A phenylalanine stands on a strand of the target, a Rhizobiaceae porin, between a hydrophobic sheet face and a polar loop. It belongs to the site approached by an 83-residue, four-helix minibinder. Every structure and binding outcome here comes from computation, and none has been measured.

Target sequence: MPKSTKKELPKFPWPEVEVGDWAGEFAQRPSGSIGQHIQPGPPEMSVEFTYLIVGAVVISPRTKMRWPAVVSFWVRTPLTPQRVEAGFMFKSENMPSFNLGLEVTRQQFTEMVWLFSQKLLNNFYFNVGHGAENHWPVKSWGASFQL

Starting binder: MTLQEYLEFLAEYGDFGIGVARVMASVVEQLIEENADHEAYSRMLRRMLRLYRRLAAELRAGPTPEDRLRAAERFVRDMDKVA

The predicted pose of the binder on its target:
Amino acid sequence: MPKSTKKELPKFPWPEVEVGDWAGEFAQRPSGSIGQHIQPGPPEMSVEFTYLIVGAVVISPRTKMRWPAVVSFWVRTPLTPQRVEAGFMFKSENMPSFNLGLEVTRQQFTEMVWLFSQKLLNNFYFNVGHGAENHWPVKSWGASFQL
Amino acid sequence: MTLQEYLEFLAEYGDFGIGVARVMASVVEQLIEENADHEAYSRMLRRMLRLYRRLAAELRAGPTPEDRLRAAERFVRDMDKVA
């Protein structure tokens, strides 16, 4: 008798991360923290530990599939020296979400908090460069608003 | 950053990790509403939502980074089975 073959249900495929221009839509309920942390060392240093976390939907350039994502904005004043990219994007092999990490100045952070409170930041864009091992540079990002 | 490094970061900085889990749950809720007609995708999203909510709760309840890391590791194992 022929054996019945039970097909396994396909896993939700994660697309290969596409280099190029991605679109994004911010959720309108960001959360964050304002603070500082003492790093041990000679000398001990007080460092800022301030961030904004924003949920988002990101849209790949070619497949146009809408993916859940988190965007973390980390305050750096001044921005990290010698940085050649605005931030990074990564995903784990098995998690169906993208993670964006971006540096902002304290002034940008303050402006973004105000703009979010006014529901003026809804859409954003970012350019993803060539990467490896689930880590891709974000070459640029931006969000427009209209008063 | 590797997945393990990311999980360790979420565990070490508990408020950040809770924040990530909560905002991801909110995004997934939005996607469920927008994709109710897509049965396979919305079913996957509902399973994801339960896991993000559980992660937020377990990170909040975990008193040490080690407890929070175990919660994050359990989350990854279960998320691997969502699709």

At the outset, the binder's first helix meets that phenylalanine, F90. Its second helix crosses the target's sheet from Y51 to R66, and its last two reach the target loop around P96. Each step alters the current lead, the best design so far, beginning with this one.

Problem: Is the variant with L3S and G19Y a predicted improvement over the starting binder?

Solution: No, it is modelled as a large step backward. L3, in the first helix, rests against target S92 and M95, while G19, in the second, grazes target S31 and I53. The variant finds no reliable pose. Serine may give up useful hydrophobic surface, or tyrosine may crowd the sheet, but the effects cannot be separated.

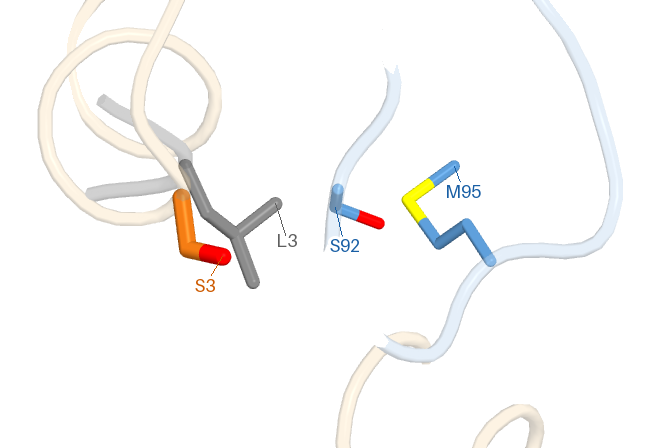
L3S beside target S92 and M95, with the old side chain gray, the new one orange and target residues blue. In every panel, a dashed line is a polar contact in that particular model; a bond that most other predictions lack is treated as absent in the text.

Problem: How does L3Y affect the computed favourability of binding?

Solution: It goes down sharply. No dependable pose replaces leucine's contacts with target S92 and M95. The larger ring may not fit with the binder seated as it is.

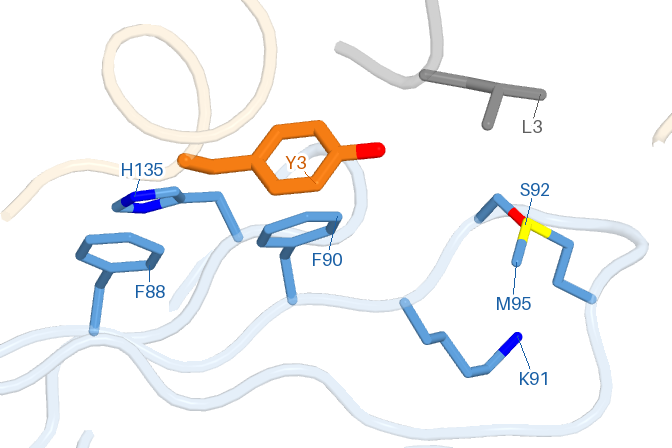
L3Y among target F88, F90, S92 and M95.

Problem: Do L3Y and M24A together strengthen, weaken or preserve predicted binding?

Solution: They strengthen it, by this estimate, and both enter the current lead. M24, in the second helix, covered target P68, A69 and V70, whereas alanine only brushes V70. The binder shifts, Y3 meets target F90 and N134, and binder V23 and V28 gain contacts with target V70 and P68. Only M24A distinguishes this step from the previous one, so it makes the difference when tyrosine is present, perhaps by letting the helix settle differently.

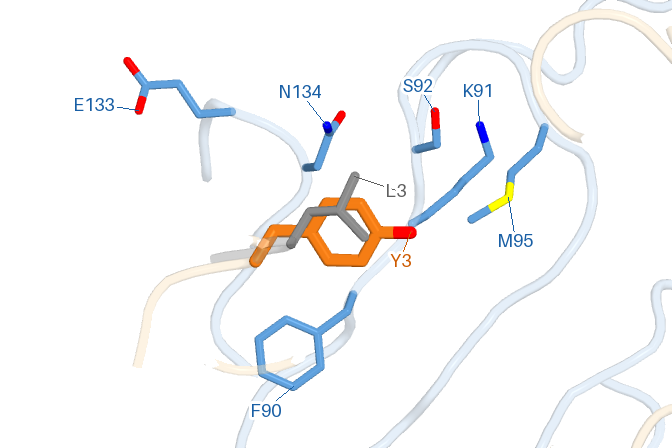
L3Y near target F90, S92, M95 and N134.

Problem: With Y3F and Y52F, is the binder expected to hold more tightly or more loosely than the current lead?

Solution: More loosely, in the model. Each swap removes a hydroxyl. F3 keeps target N134 but loses F90, and F52, in the third helix, cannot make tyrosine's hydrogen bond to target S97. Either loss could matter.

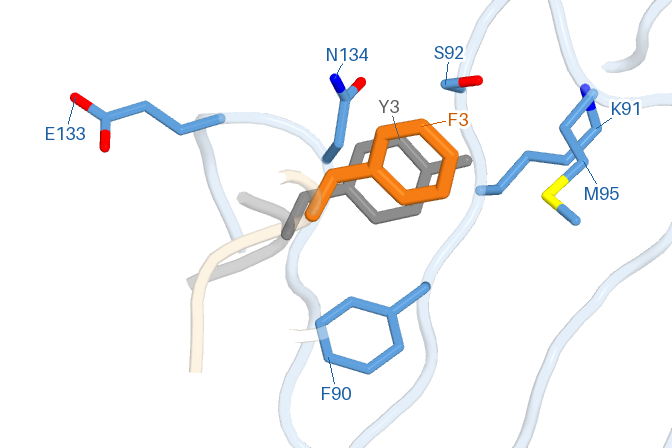
Y3F with target F90, S92 and N134.

Problem: What happens to predicted binding with D80R?

Solution: It likely goes down. D80, in the fourth helix, hydrogen-bonds to target S92 and lies against N94. Arginine instead forms a salt bridge with target E93, and the pose moves. The new charge pair apparently does not repay the loss of a short hydrogen-bond acceptor.

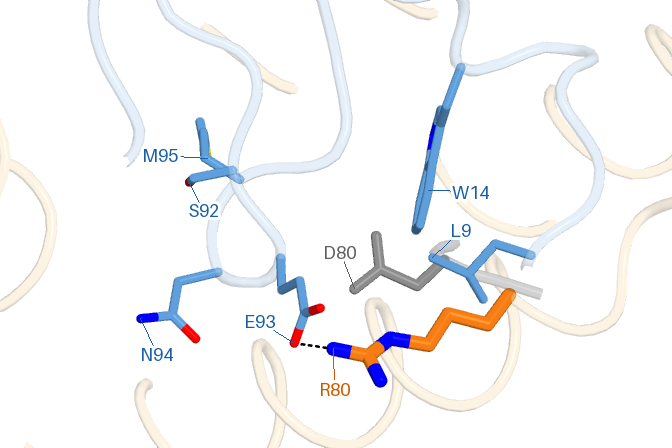
D80R beside target S92, E93 and N94.

Problem: Is E12R a predicted improvement over the current lead?

Solution: Yes, a computed improvement, and it is carried forward. Neither side chain at this first-helix position touches the target steadily, and binder Y13 and A40 even lose contacts with target F49 and L9. The charge reversal may act at a distance, but the contacts do not explain the gain.

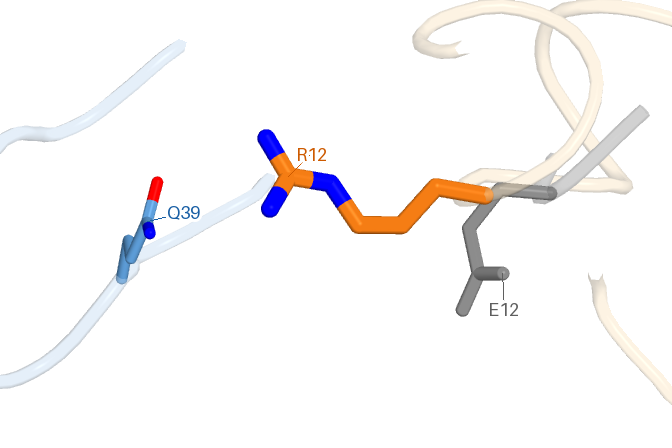
E12R with target Q39.

Problem: How do F16W and A40P affect the computed favourability of binding?

Solution: It falls steeply, and no trustworthy pose emerges. F16, in the second helix, lies against target Y51, I53 and S72, with a backbone hydrogen bond to Y51. A40 has no steady target contact. Tryptophan could overfill the space, or proline could disturb the third helix.

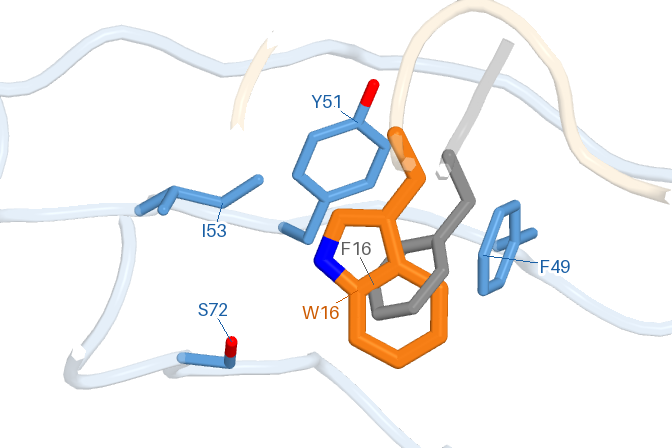
F16W against target Y51, I53 and S72.

Problem: Do Y6V and F16L strengthen, weaken or preserve predicted binding?

Solution: They weaken it greatly, by this estimate, leaving the binder without a clear placement. Y6, in the first helix, leans on target F90, and F16 covers target Y51, I53 and S72. Smaller aliphatic groups may cover these surfaces poorly, though neither swap is tested alone.

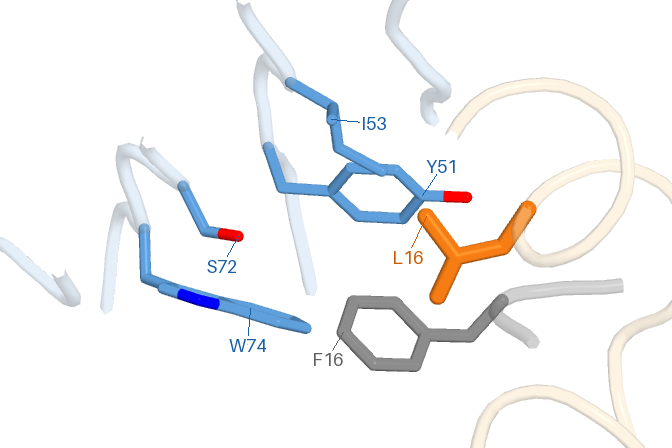
F16L by target Y51, I53, S72 and W74.

Problem: Is the Y13Q variant expected to bind more tightly or more loosely than the current lead?

Solution: Far more loosely, the model suggests, with no convincing pose. Y13, in the loop after the first helix, sits against target H37. Flexible, polar glutamine may be a poor substitute for a ring, whether against histidine or in shaping the binder's turn.

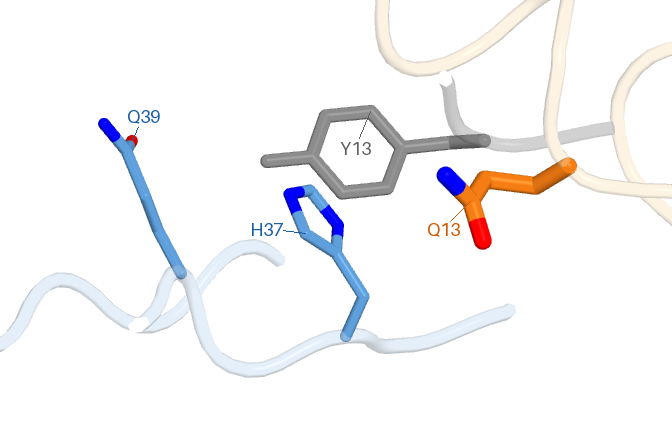
Y13Q near target H37 and Q39.

Problem: What happens to predicted binding with V27I?

Solution: It likely drops a long way. V27, in the second helix, nestles against target G55, A56 and P68, while the isoleucine variant has no settled pose. These small target residues probably let the helix approach so closely that one extra carbon is too much.

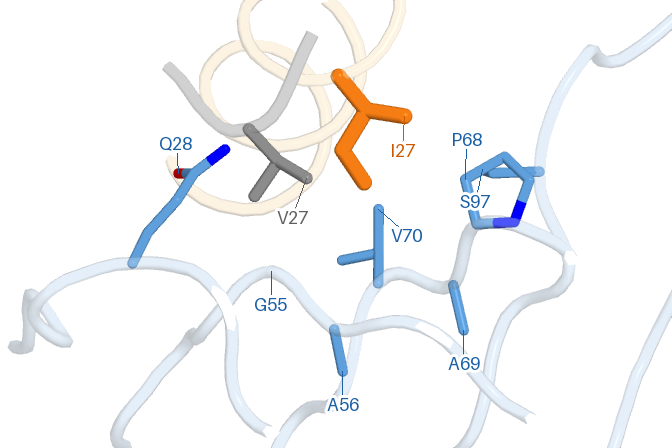
V27I over target G55, A56 and P68.

Problem: Is the variant with Y3A and D15E a predicted improvement?

Solution: No, it is computed to be a major step backward. Y3 spans target F90, S92 and N134, while alanine touches F90 and H135. Second-helix position 15 merely skims target Y51 with either acid, and binder Y6 gains a hydrogen bond to target N99. Losing the ring is a plausible cause, but it is not isolated.

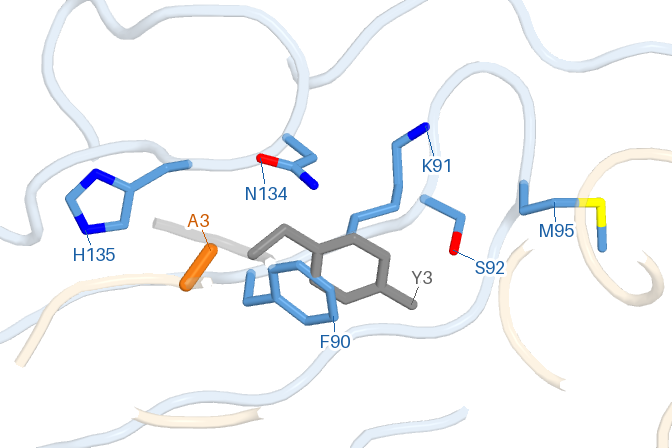
Y3A with target F90, S92, N134 and H135.

Problem: How does M1L affect the computed favourability of binding?

Solution: It goes down markedly. The binder's terminal methionine has a backbone hydrogen bond to target H135. Leucine lodges elsewhere, against target F49, W74, F88 and G101, with backbone bonds to T80 and E103. Meanwhile binder Y3, V20 and V28 lose target S92, I53 and P68, respectively. The relocated terminus may gain its contacts at the expense of the main interface.

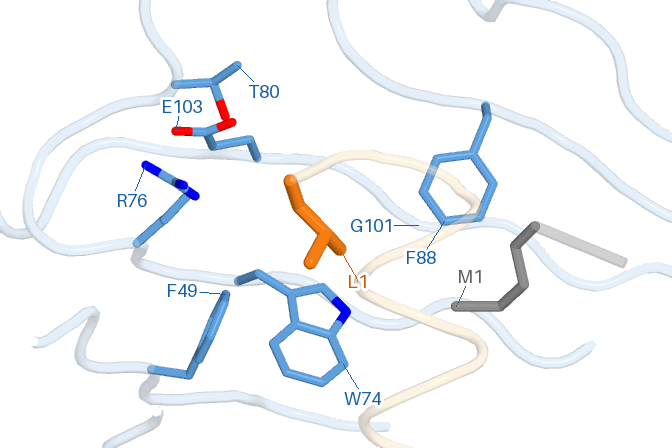
M1L among target F49, W74, F88 and E103.

Problem: Does F9M strengthen, weaken or preserve predicted binding?

Solution: It strengthens it, by this estimate, and joins the current lead. Neither residue at this first-helix position has a lasting target contact, but binder Y6 regains its hydrogen bond to target N99. Flexible methionine may help the helix settle. That bond also appeared with Y3A and D15E, however, so it guarantees nothing alone.

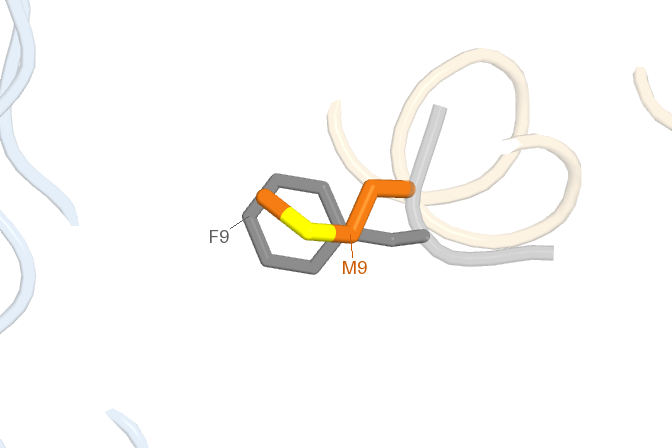
F9M, with no target residue near enough to draw.

Problem: With L31K and E34R, is binding expected to be tighter or looser than for the current lead?

Solution: Much looser, as modelled, with no credible pose. Late in the second helix, L31 contacts target V57 and P68, and E34 forms a salt bridge with target R66. Lysine puts charge on a hydrophobic patch, and arginine would face a like charge. Either could be responsible.

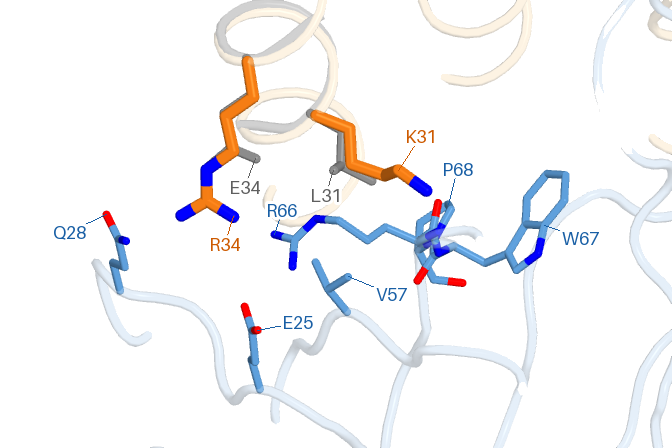
L31K and E34R near target V57, R66 and P68.

Problem: What happens to predicted binding with D80N?

Solution: It likely declines severely. D80 now hydrogen-bonds to target S92 and the backbone of N94 and M95. Asparagine still touches N94 but makes none of these bonds, and the binder shifts. Together with D80R, this suggests that the loop favours a carboxylate, whose two oxygens both accept hydrogen bonds.

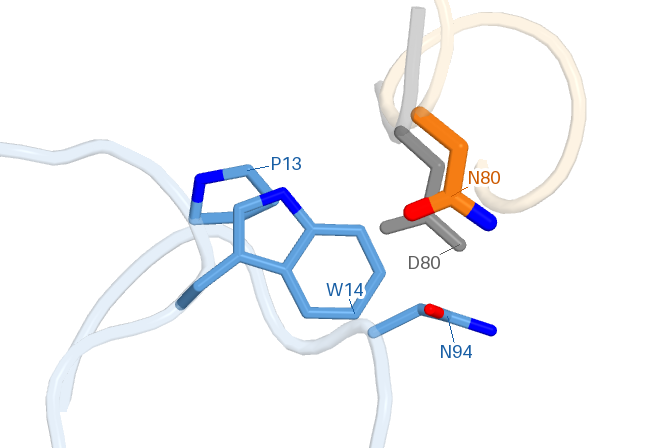
D80N beside target P13, W14 and N94.

Problem: Is the variant with Y6F and A83G a predicted improvement?

Solution: No, the estimate is a substantial step backward. F6 loses tyrosine's hydrogen bond to target N99 and trades F90 for F88. At the binder's far end, glycine gives up alanine's contact with target W14 and just grazes target L9. Binder M1 and Y3 also lose contacts. Both swaps trim an interacting group, so either may contribute.

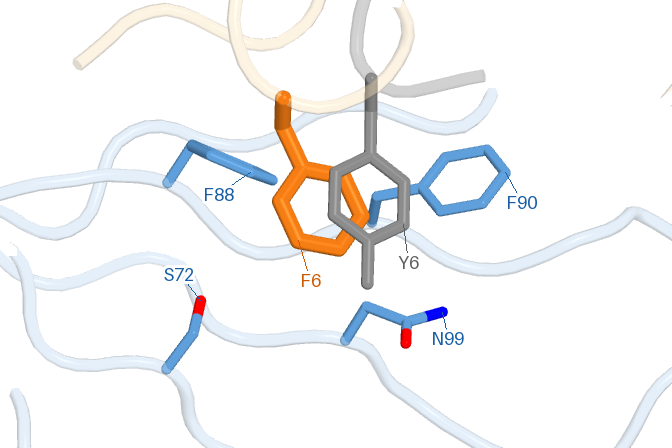
Y6F with target F88, F90 and N99.

Problem: How does Y3D affect the computed favourability of binding?

Solution: It goes down heavily. Y3 now lies against target F90, K91 and S92, whereas aspartate scarcely reaches H135. Binder D80 loses its bond to the target's N94 backbone, and a new salt bridge from binder E33 to target R29 does not compensate. A short, charged group probably cannot replace the ring's broad surface.

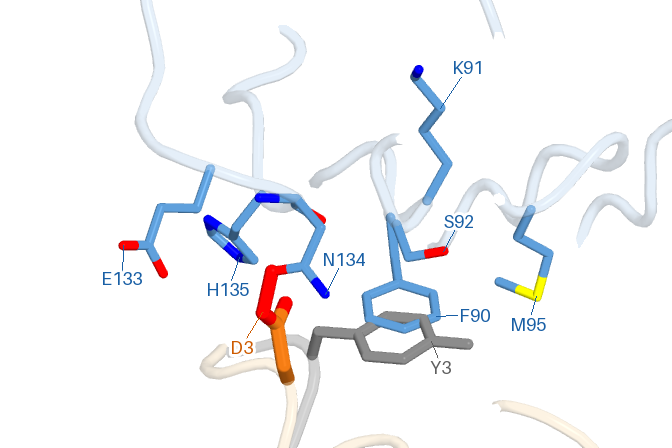
Y3D near target F90, K91, S92 and H135.

The best design overall carries L3Y, F9M, E12R and M24A. It is predicted to bind far better than the start, with a confidently modelled interface.

Final binder: MTYQEYLEMLARYGDFGIGVARVAASVVEQLIEENADHEAYSRMLRRMLRLYRRLAAELRAGPTPEDRLRAAERFVRDMDKVA

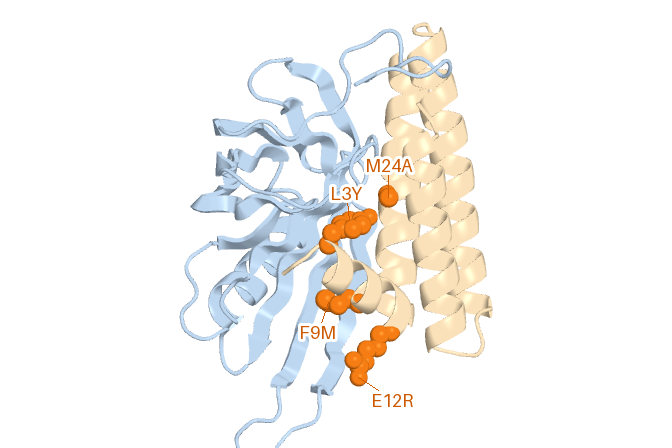
The final complex, with the target pale blue, the binder pale orange and changed side chains as orange spheres.

The predictions favour a closely fitted hydrophobic second helix on this target's sheet: binder F16 against target Y51 and I53, V20 and V23 over I53 and V70, V27 over G55 and A56, and L31 against V57 and P68. Binder Y3 and Y6 meet target F90, with Y3 favoured once position 24 is alanine, and binder Y13 covers target H37.

Around this core, the models favour aspartate at binder position 80 for the target's S92 to M95 loop. They also retain binder E34 opposite target R66, and the hydroxyls of binder Y6 and Y52 at target N99 and S97, though these were changed only in paired swaps. Binder M9 and R12 help without steady contact.

The predictions argue against extra bulk at binder position 27, a short side chain at 3, glutamine at 13, leucine at 1, replacing the acid at 80, and adding positive charges at 31 and 34 together.